# A nanobody against a DUF2845 protein from Spartinivicinus

The starting design was a 117-residue nanobody that sat against a DUF2845 domain-containing protein from Spartinivicinus, using all three CDRs and part of its framework. Every structure and binding effect described here was computed by a model, not measured.

Target, possibly one domain of the protein: MSAAGSKIIFIVMILFSIESYAMRCGSKLVLEGYSKSKVLKLCGKPQSKHTYSEKIIEKQENGTRKVFHTEKEVWLYKGVGGRKPREVIFDGDKVNAIKVAN

Starting nanobody: QVQLVESGGGLVQAGDSLRLSCAASGRTDSLAIMGWFRQAPGKERERVASILLATGRTDYADSVKGRFTISRDNAKRTLYLQMNTLKPEDTAVYYCAAIDEDPETYWGQGTQVTVSS

Co-folded model of the target and the binder:
Amino acid sequence: MSAAGSKIIFIVMILFSIESYAMRCGSKLVLEGYSKSKVLKLCGKPQSKHTYSEKIIEKQENGTRKVFHTEKEVWLYKGVGGRKPREVIFDGDKVNAIKVAN
Amino acid sequence: QVQLVESGGGLVQAGDSLRLSCAASGRTDSLAIMGWFRQAPGKERERVASILLATGRTDYADSVKGRFTISRDNAKRTLYLQMNTLKPEDTAVYYCAAIDEDPETYWGQGTQVTVSS
């Protein structure tokens, strides 16, 4: 059943060269810009979650720099059918990046 | 349930520019990726450029980098391909394509681009 859906997604990812910024969840694709709720709906609960702090430097009008810290939330999804695990990195509610996990 | 209609093809000389348009209609709110493909006679269809609709991220085939630009007008639901410095090897039927979230793939009818030397 899922084999046909996986083949279609594989062909789509090759045709559009999106393997580096997309993740397969069954017969569905998850892409940058998706919300947390959409990722949950398409992929279910991640195997693990963690957060890390990222430094943001903003240049001010007066030439000085203002430093902010923002937190990124990362969801780990283990691959199915021999695929490598993926980290889905959120900036706020939106997928900011999808990376292959080592 | 999505229709794609290309326009803007034609006969031009090498070195000329041409802009292709792709009008999307129907249930376009679920589209995730759009792109341009081309097929020369006797050759396989190849990807030219693509754009991720949620972020605007683009990707290009090596053969067109620096010469072609993909863009989109979200308000008009139109995809564009600006083709600069055209070469005879760019001669092909150009197809607009889109993928929705399910995913389903949609193709336009194609528009002919012919580049003479």

Numbering is sequential along each chain, not an antibody scheme. The binder's Ile33 in CDR1 and framework residues Phe37 and Arg47 gathered around the target's helical Phe16. In CDR2, Leu52 lay on the target's Tyr21 and Leu31, while Arg57 formed a salt bridge with its Glu32. CDR3 set Ile99 and Pro103 against the target's Val12, Ile9 and Leu29, and paired Glu101 and Asp102 with its Lys38 and Lys28, respectively.

Each trial applied swaps to the best design so far, called the reference.

## The CDR2 edge and CDR3

Trial 1 combined Ala32Leu in CDR1 with Arg57Asp and Asp59Ser in CDR2, and underperformed the start by a wide margin in silico. The model could not place the binder reliably. Ala32 and Asp59 had only grazed the target, but Arg57 had leaned on its Tyr21 and paired with its Glu32. An aspartate there would face a like charge, a plausible but unisolated cause.

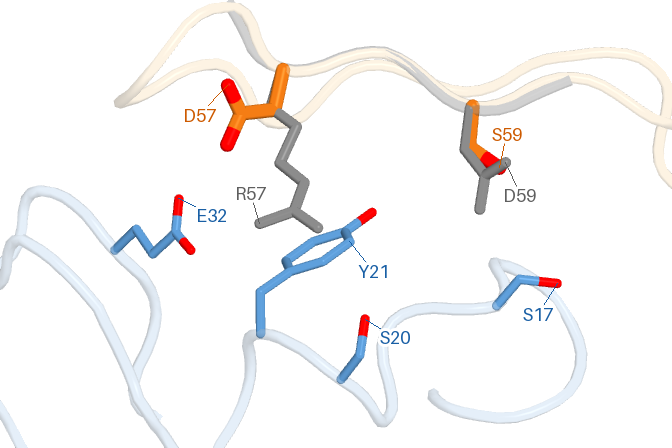
Arg57Asp and Asp59Ser laid onto the earlier pose near the target's Ser17, Tyr21 and Glu32, with old side chains gray, new ones orange and target residues blue. The close-ups each come from a single predicted structure, whose polar contacts are dashed; the text goes by what most predictions agree on, which may be fewer bonds.

In trial 2, Ile99Leu and Asp102Tyr in CDR3 outperformed the start in silico and became the reference. Leu99 kept the target's Val12 and added Phe16, while Tyr102 replaced the salt bridge to its Lys28 with packing. The binder's Ala97, Thr105 and Trp107 also joined the helix, although Ile33 lost the target's Ile18 and Leu31. Broader nonpolar coverage may have helped, but the two swaps could not be separated.

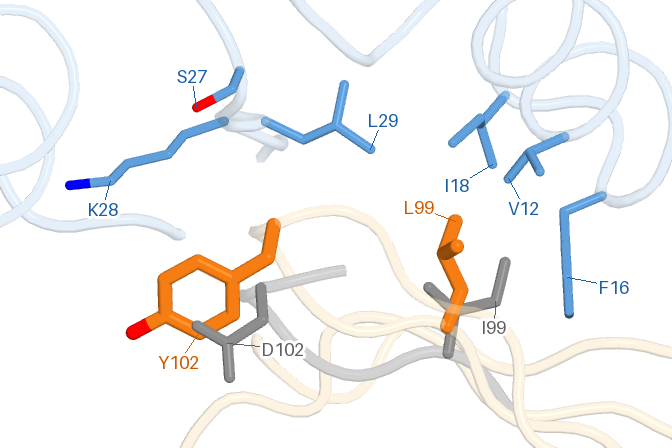
Ile99Leu and Asp102Tyr with the target's Val12, Phe16 and Lys28.

Tyr102Arg, alone in trial 3, ran level with the reference in silico and was not kept. The arginine only brushed the target's Ser27 and Lys28, while the binder's Ile33 regained its two lost contacts. Position 102 apparently needed neither a ring nor an opposing charge beside the lysine.

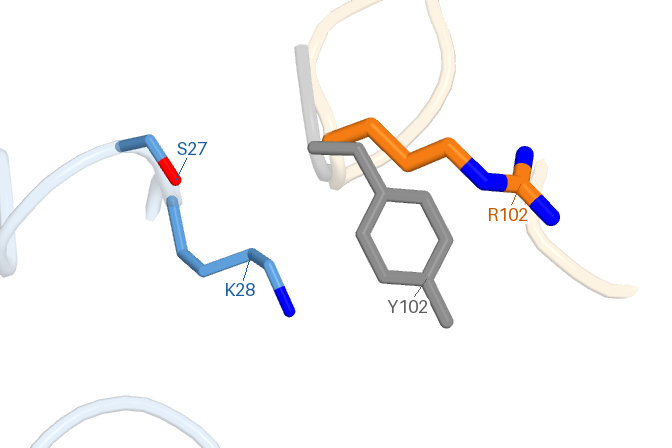
Tyr102Arg beside the target's Ser27 and Lys28.

## Around the target's Phe16

Trial 4 brought together Ile33Asp, Leu99Met and Pro103Phe, and heavily underperformed in silico. No dependable pose emerged. All three original residues had rested on hydrophobic target side chains. Putting a carboxylate against the target's Phe16, where it would be poorly solvated, looked the most costly change, though that is only an inference.

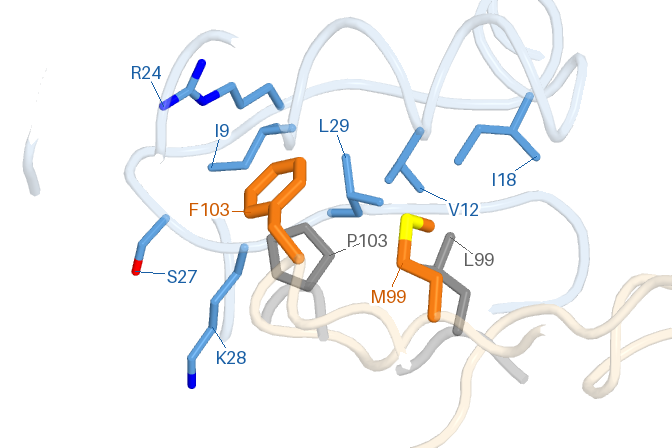
Pro103Phe and Leu99Met near the target's Ile9, Val12 and Leu29.

Ile33Tyr, Arg57Tyr and Leu99Val followed in trial 5 and greatly underperformed in silico. Without a settled pose, only the old contacts offered clues. The swaps enlarged one neighbor of the target's Phe16, shortened another, and removed the charge paired with its Glu32. Any of these could have mattered.

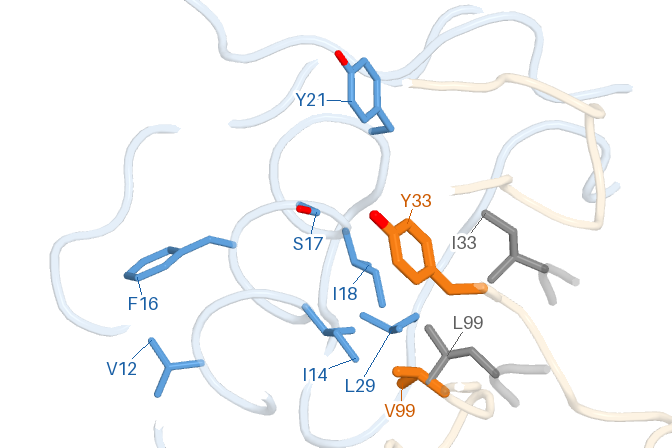
Leu99Val and Ile33Tyr near the target's Val12, Phe16 and Ile18.

Trial 6 tested Ser50Gly in CDR2, which underperformed in silico. The serine had made only glancing contact with the target's Phe16, yet the pose shifted, and the binder's Phe37, Arg47 and Ala97 all lost that ring. Ser50 may have supported the surrounding surface in a way that flexible glycine, with no side chain, could not.

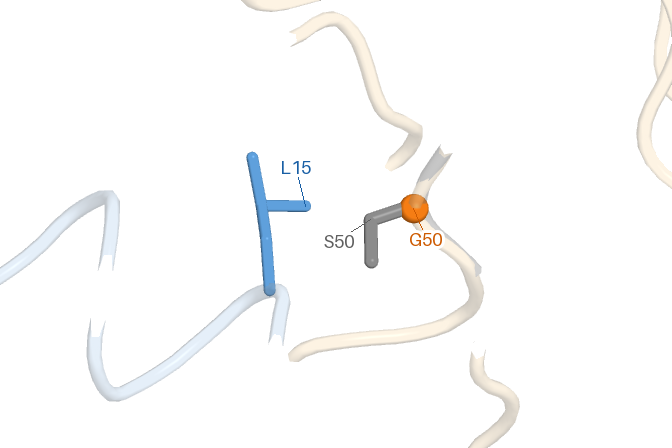
Ser50Gly near the target's Leu15, with the old binder laid onto the new pose.

## Position 101 and the hydrophobic contacts

With Ile33Val, Ala54Phe and Glu101Leu, trial 7 underperformed badly in silico. The docking became uncertain. In the reference, Glu101 had paired with the target's Lys38, hydrogen-bonded to Tyr34, touched Leu42 and made a backbone-to-backbone bond with Leu29. Leucine could supply neither polar side-chain interaction. Phe54 might also have crowded the target's Gly33, and the valine's effect beside Phe16 could not be read separately.

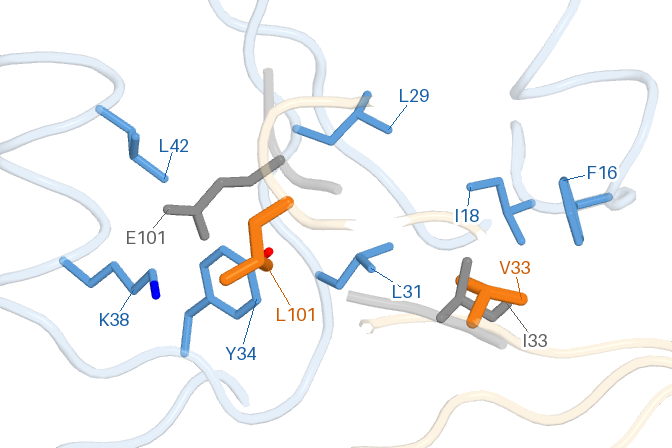
Glu101Leu and Ile33Val with the target's Phe16, Tyr34 and Lys38.

Trial 8 made the swaps Ile33Tyr, Glu101Phe and Tyr102Thr, and substantially underperformed in silico. Again there was no trustworthy pose. It shared a bulky residue 33 with trial 5 and the loss of the acid at 101 with trial 7, making both suspects. It also shortened the side chain that had lain along the target's Lys28.

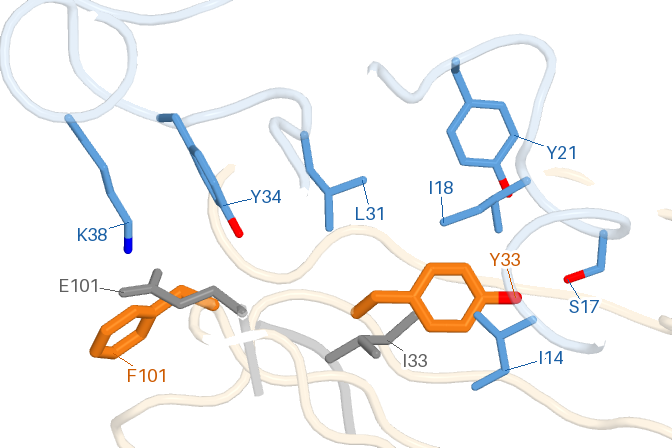
Glu101Phe and Ile33Tyr near the target's Ile18, Tyr34 and Lys38.

The pair in trial 9, Leu52Phe and Pro103Tyr, underperformed in silico. Phe52 kept the target's Tyr21 and Leu31 and exchanged Glu32 for Ile18. Tyr103 kept the proline's partners, Ile9 and Leu29, added Arg24, Ser27 and Lys28, and hydrogen-bonded to the Lys28 backbone. This fuller set of contacts did not explain the loss.

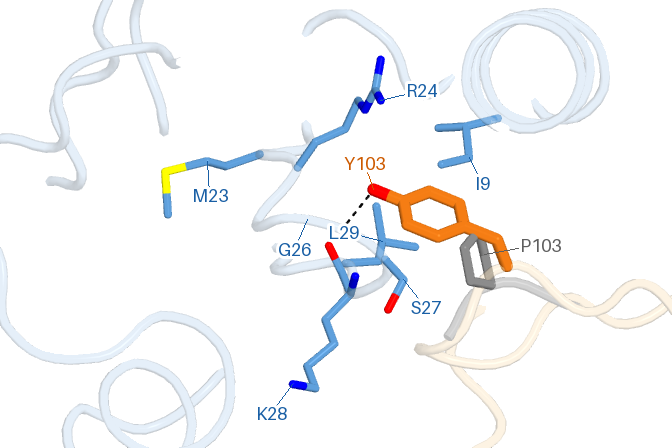
Pro103Tyr among the target's Ile9, Arg24, Ser27, Lys28 and Leu29.

Trial 10 took Ile33Val by itself, and it strongly outperformed the reference in silico, replacing it. Valine, one carbon smaller, held the target's Phe16 and also touched Ile18. It may have fitted more comfortably, though so small a contact change hardly accounted for the gain. The failure in trial 7 thus probably came from its companion swaps.

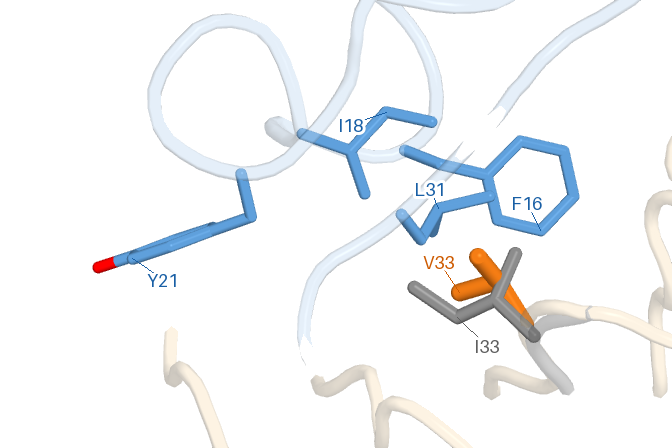
Ile33Val beside the target's Phe16, Ile18 and Leu31.

## Position 52 and the tip of CDR3

Leu52Arg and Tyr102Asp made up trial 11, which underperformed severely in silico. The model found no convincing placement. Both swaps put charges where uncharged side chains had packed, Leu52 on the target's Tyr21 and Leu31 and Tyr102 on its Lys28. This trial alone could not assign the blame.

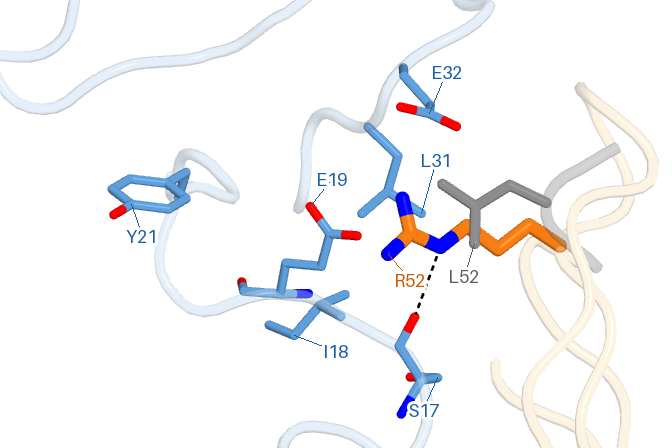
Leu52Arg near the target's Ile18, Tyr21, Leu31 and Glu32.

Trial 12 joined Leu52Arg to Glu101Asp and Pro103Phe, outperformed in silico, and became the reference. Arg52 retained the leucine's contacts and added the target's Ile18, presumably helped by its long aliphatic stem. Asp101 preserved the glutamate's network and also packed on the target's Tyr34. Phe103 gave up the target's Val12 but spread from Ile9 and Leu29 to Met13, Arg24, Ser27 and Lys28, while the binder's Tyr102 reached Leu42.

The gain belonged to the three swaps together. Still, Arg52 and Phe103 were evidently tolerable here, which cast suspicion on their partners in trials 11 and 4.

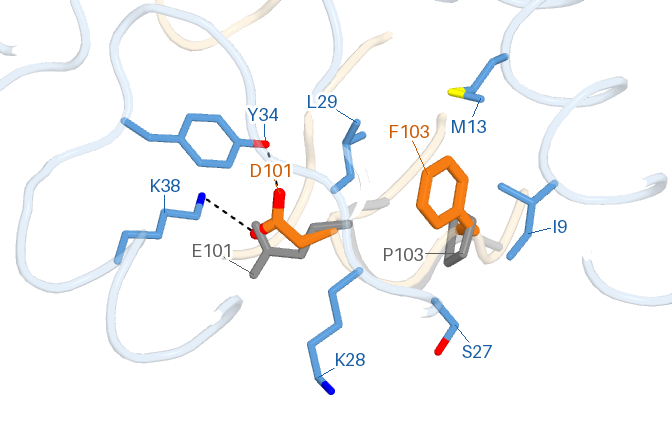
Glu101Asp and Pro103Phe with the target's Ile9, Met13, Leu29, Tyr34 and Lys38.

## The rim near the target's Glu32

In trial 13, Asp29Tyr in CDR1 and Thr55Arg in CDR2 roughly matched the reference in silico and were left behind. The binder's residue 29 skimmed the target's Lys38 in either form. Arg55 kept the target's Glu32, added Gly33 and hydrogen-bonded to the Val95 backbone. These peripheral contacts may have been too exposed to add much.

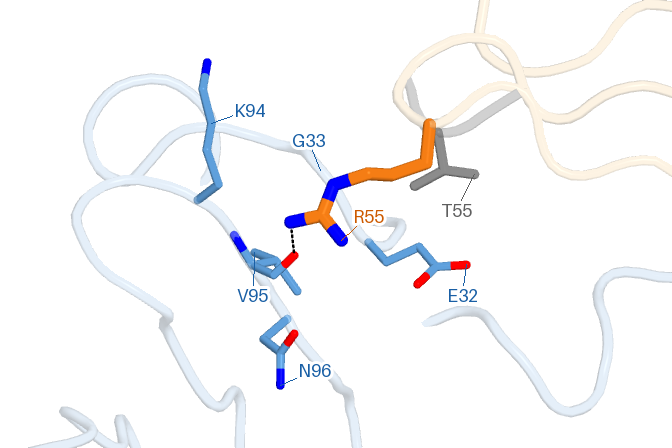
Thr55Arg near the target's Glu32, Gly33 and Val95.

Thr55Ile and Arg57Lys, in trial 14, made little difference in silico, so the reference stayed. Ile55 rested on the target's Glu32 as threonine had. Arg57 had by now retained only a light touch on that glutamate, and Lys57 made no consistent contact. The binder's Arg52 formed a salt bridge with Glu32 but lost Leu31, perhaps an even trade.

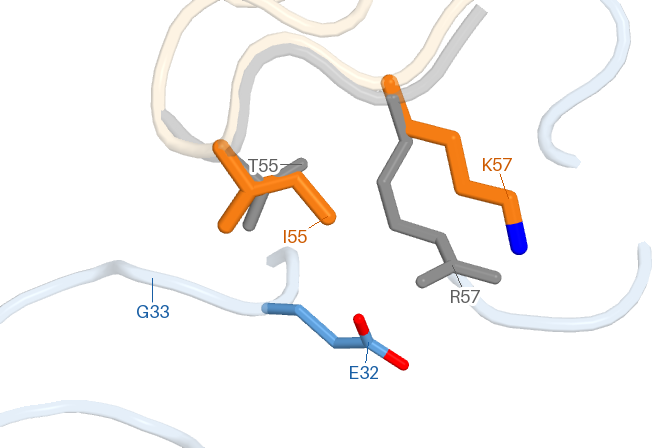
Thr55Ile and Arg57Lys beside the target's Glu32 and Gly33.

## The helix face and the Lys28 strand

Trial 15 carried Asp29His, Arg52Val and Leu99Phe, and underperformed sharply in silico. The pose moved. His29 stayed marginal, and Val52 lost the target's Tyr21 and scarcely reached Ile18 and Leu31. Phe99 kept the target's Leu29 but traded Val12 and Phe16 for Phe10 and Ile14, and the binder's Val33 and Phe37 also left Phe16. Too little reach at 52, too much bulk at 99, or both may have displaced the helix.

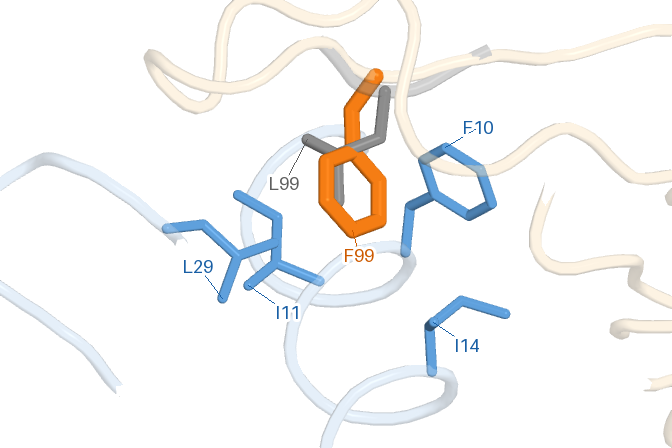
Leu99Phe near the target's Phe10, Ile14 and Leu29, with the old binder laid onto the new pose.

For trial 16 the swaps were Asp29Ser and Tyr102Asp, and the design underperformed by a large margin in silico. Neither new residue kept a stable target contact, so the tyrosine's packing on the target's Lys28 and Leu42 disappeared. In the shifted pose, CDR2 gained contacts with the target's Glu32, but Arg52 lost Ile18 and Leu31. Since Asp29 had been peripheral, position 102 seemed the likelier cause.

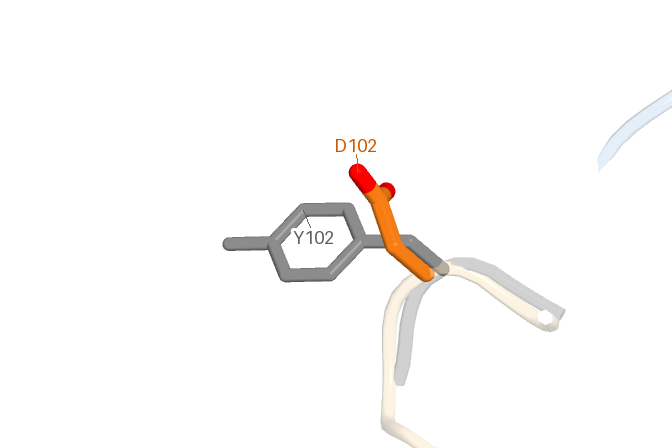
Tyr102Asp with the old binder laid onto the new pose and no target residue close enough to be drawn.

Val33Ile with Thr105Val in CDR3, trial 17, came out about even in silico and was not adopted. Both residues kept their old partners, and Ile33 added the target's Ile18 and Leu31 while Val105 added Phe16. The binder's Arg52 lost Ile18 and Leu31, however, and Arg47 lost its packing on Ser17. Contacts seemed mostly redistributed. Either valine's advantage at 33 depended on its surroundings, or Val105 offset its removal.

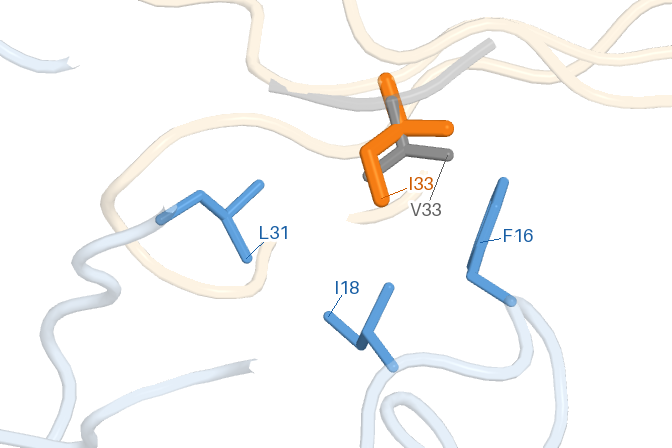
Val33Ile with the target's Phe16, Ile18 and Leu31.

Trial 18 paired Val33Ile with Tyr102Asp and underperformed in silico. Ile33 again took the target's Ile18 and Leu31 from Arg52. Asp102 made a salt bridge with the target's Lys28 but did not reach Leu42. Together with trials 11 and 16, this suggested that the short acid served less well than tyrosine, even when its charge was paired.

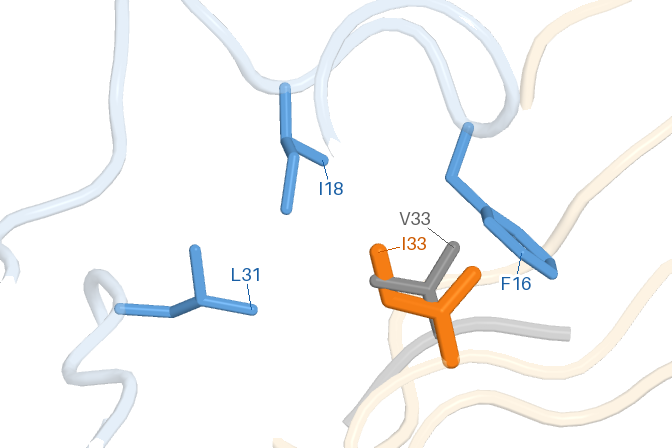
Val33Ile beside the target's Phe16, Ile18 and Leu31.

## What the target wants from a binder

The overall best was the trial 12 design, carrying Ile33Val, Leu52Arg, Ile99Leu, Glu101Asp, Asp102Tyr and Pro103Phe. It far outperformed the start in silico, and its interface was predicted with confidence.

Final nanobody: QVQLVESGGGLVQAGDSLRLSCAASGRTDSLAVMGWFRQAPGKERERVASIRLATGRTDYADSVKGRFTISRDNAKRTLYLQMNTLKPEDTAVYYCAALDDYFETYWGQGTQVTVSS

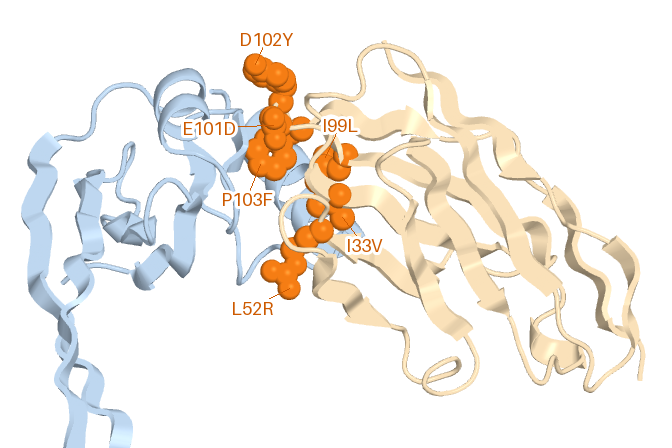
The final complex, with the target pale blue, the binder pale orange and side chains that differ from the start as orange spheres.

The predictions favored a close, nonpolar fit around the target's Val12, Leu15 and Phe16. The binder supplied it with a small branched residue at 33 and leucine at 99, backed by Phe37, Ala97, Thr105 and Trp107, with serine retained at 50. At 52, leucine or arginine covered the target's Tyr21 and Leu31.

In CDR3, the predictions favored an acid at 101 for the target's Lys38 and Tyr34, a long side chain such as tyrosine at 102 beside its Lys28, and phenylalanine at 103 spanning its Ile9, Met13 and Leu29. Rim positions 29 and 55 appeared permissive.

They disfavored glycine at 50 and, on evidence from combined swaps only, an acid or a ring at 33, a ring at 99, a hydrophobic residue at 101 and a return to aspartate at 102. Extra contacts or salt bridges alone did not reliably improve predicted binding, and every design that loosened its hold on the target's Phe16 through a shift in pose fared worse.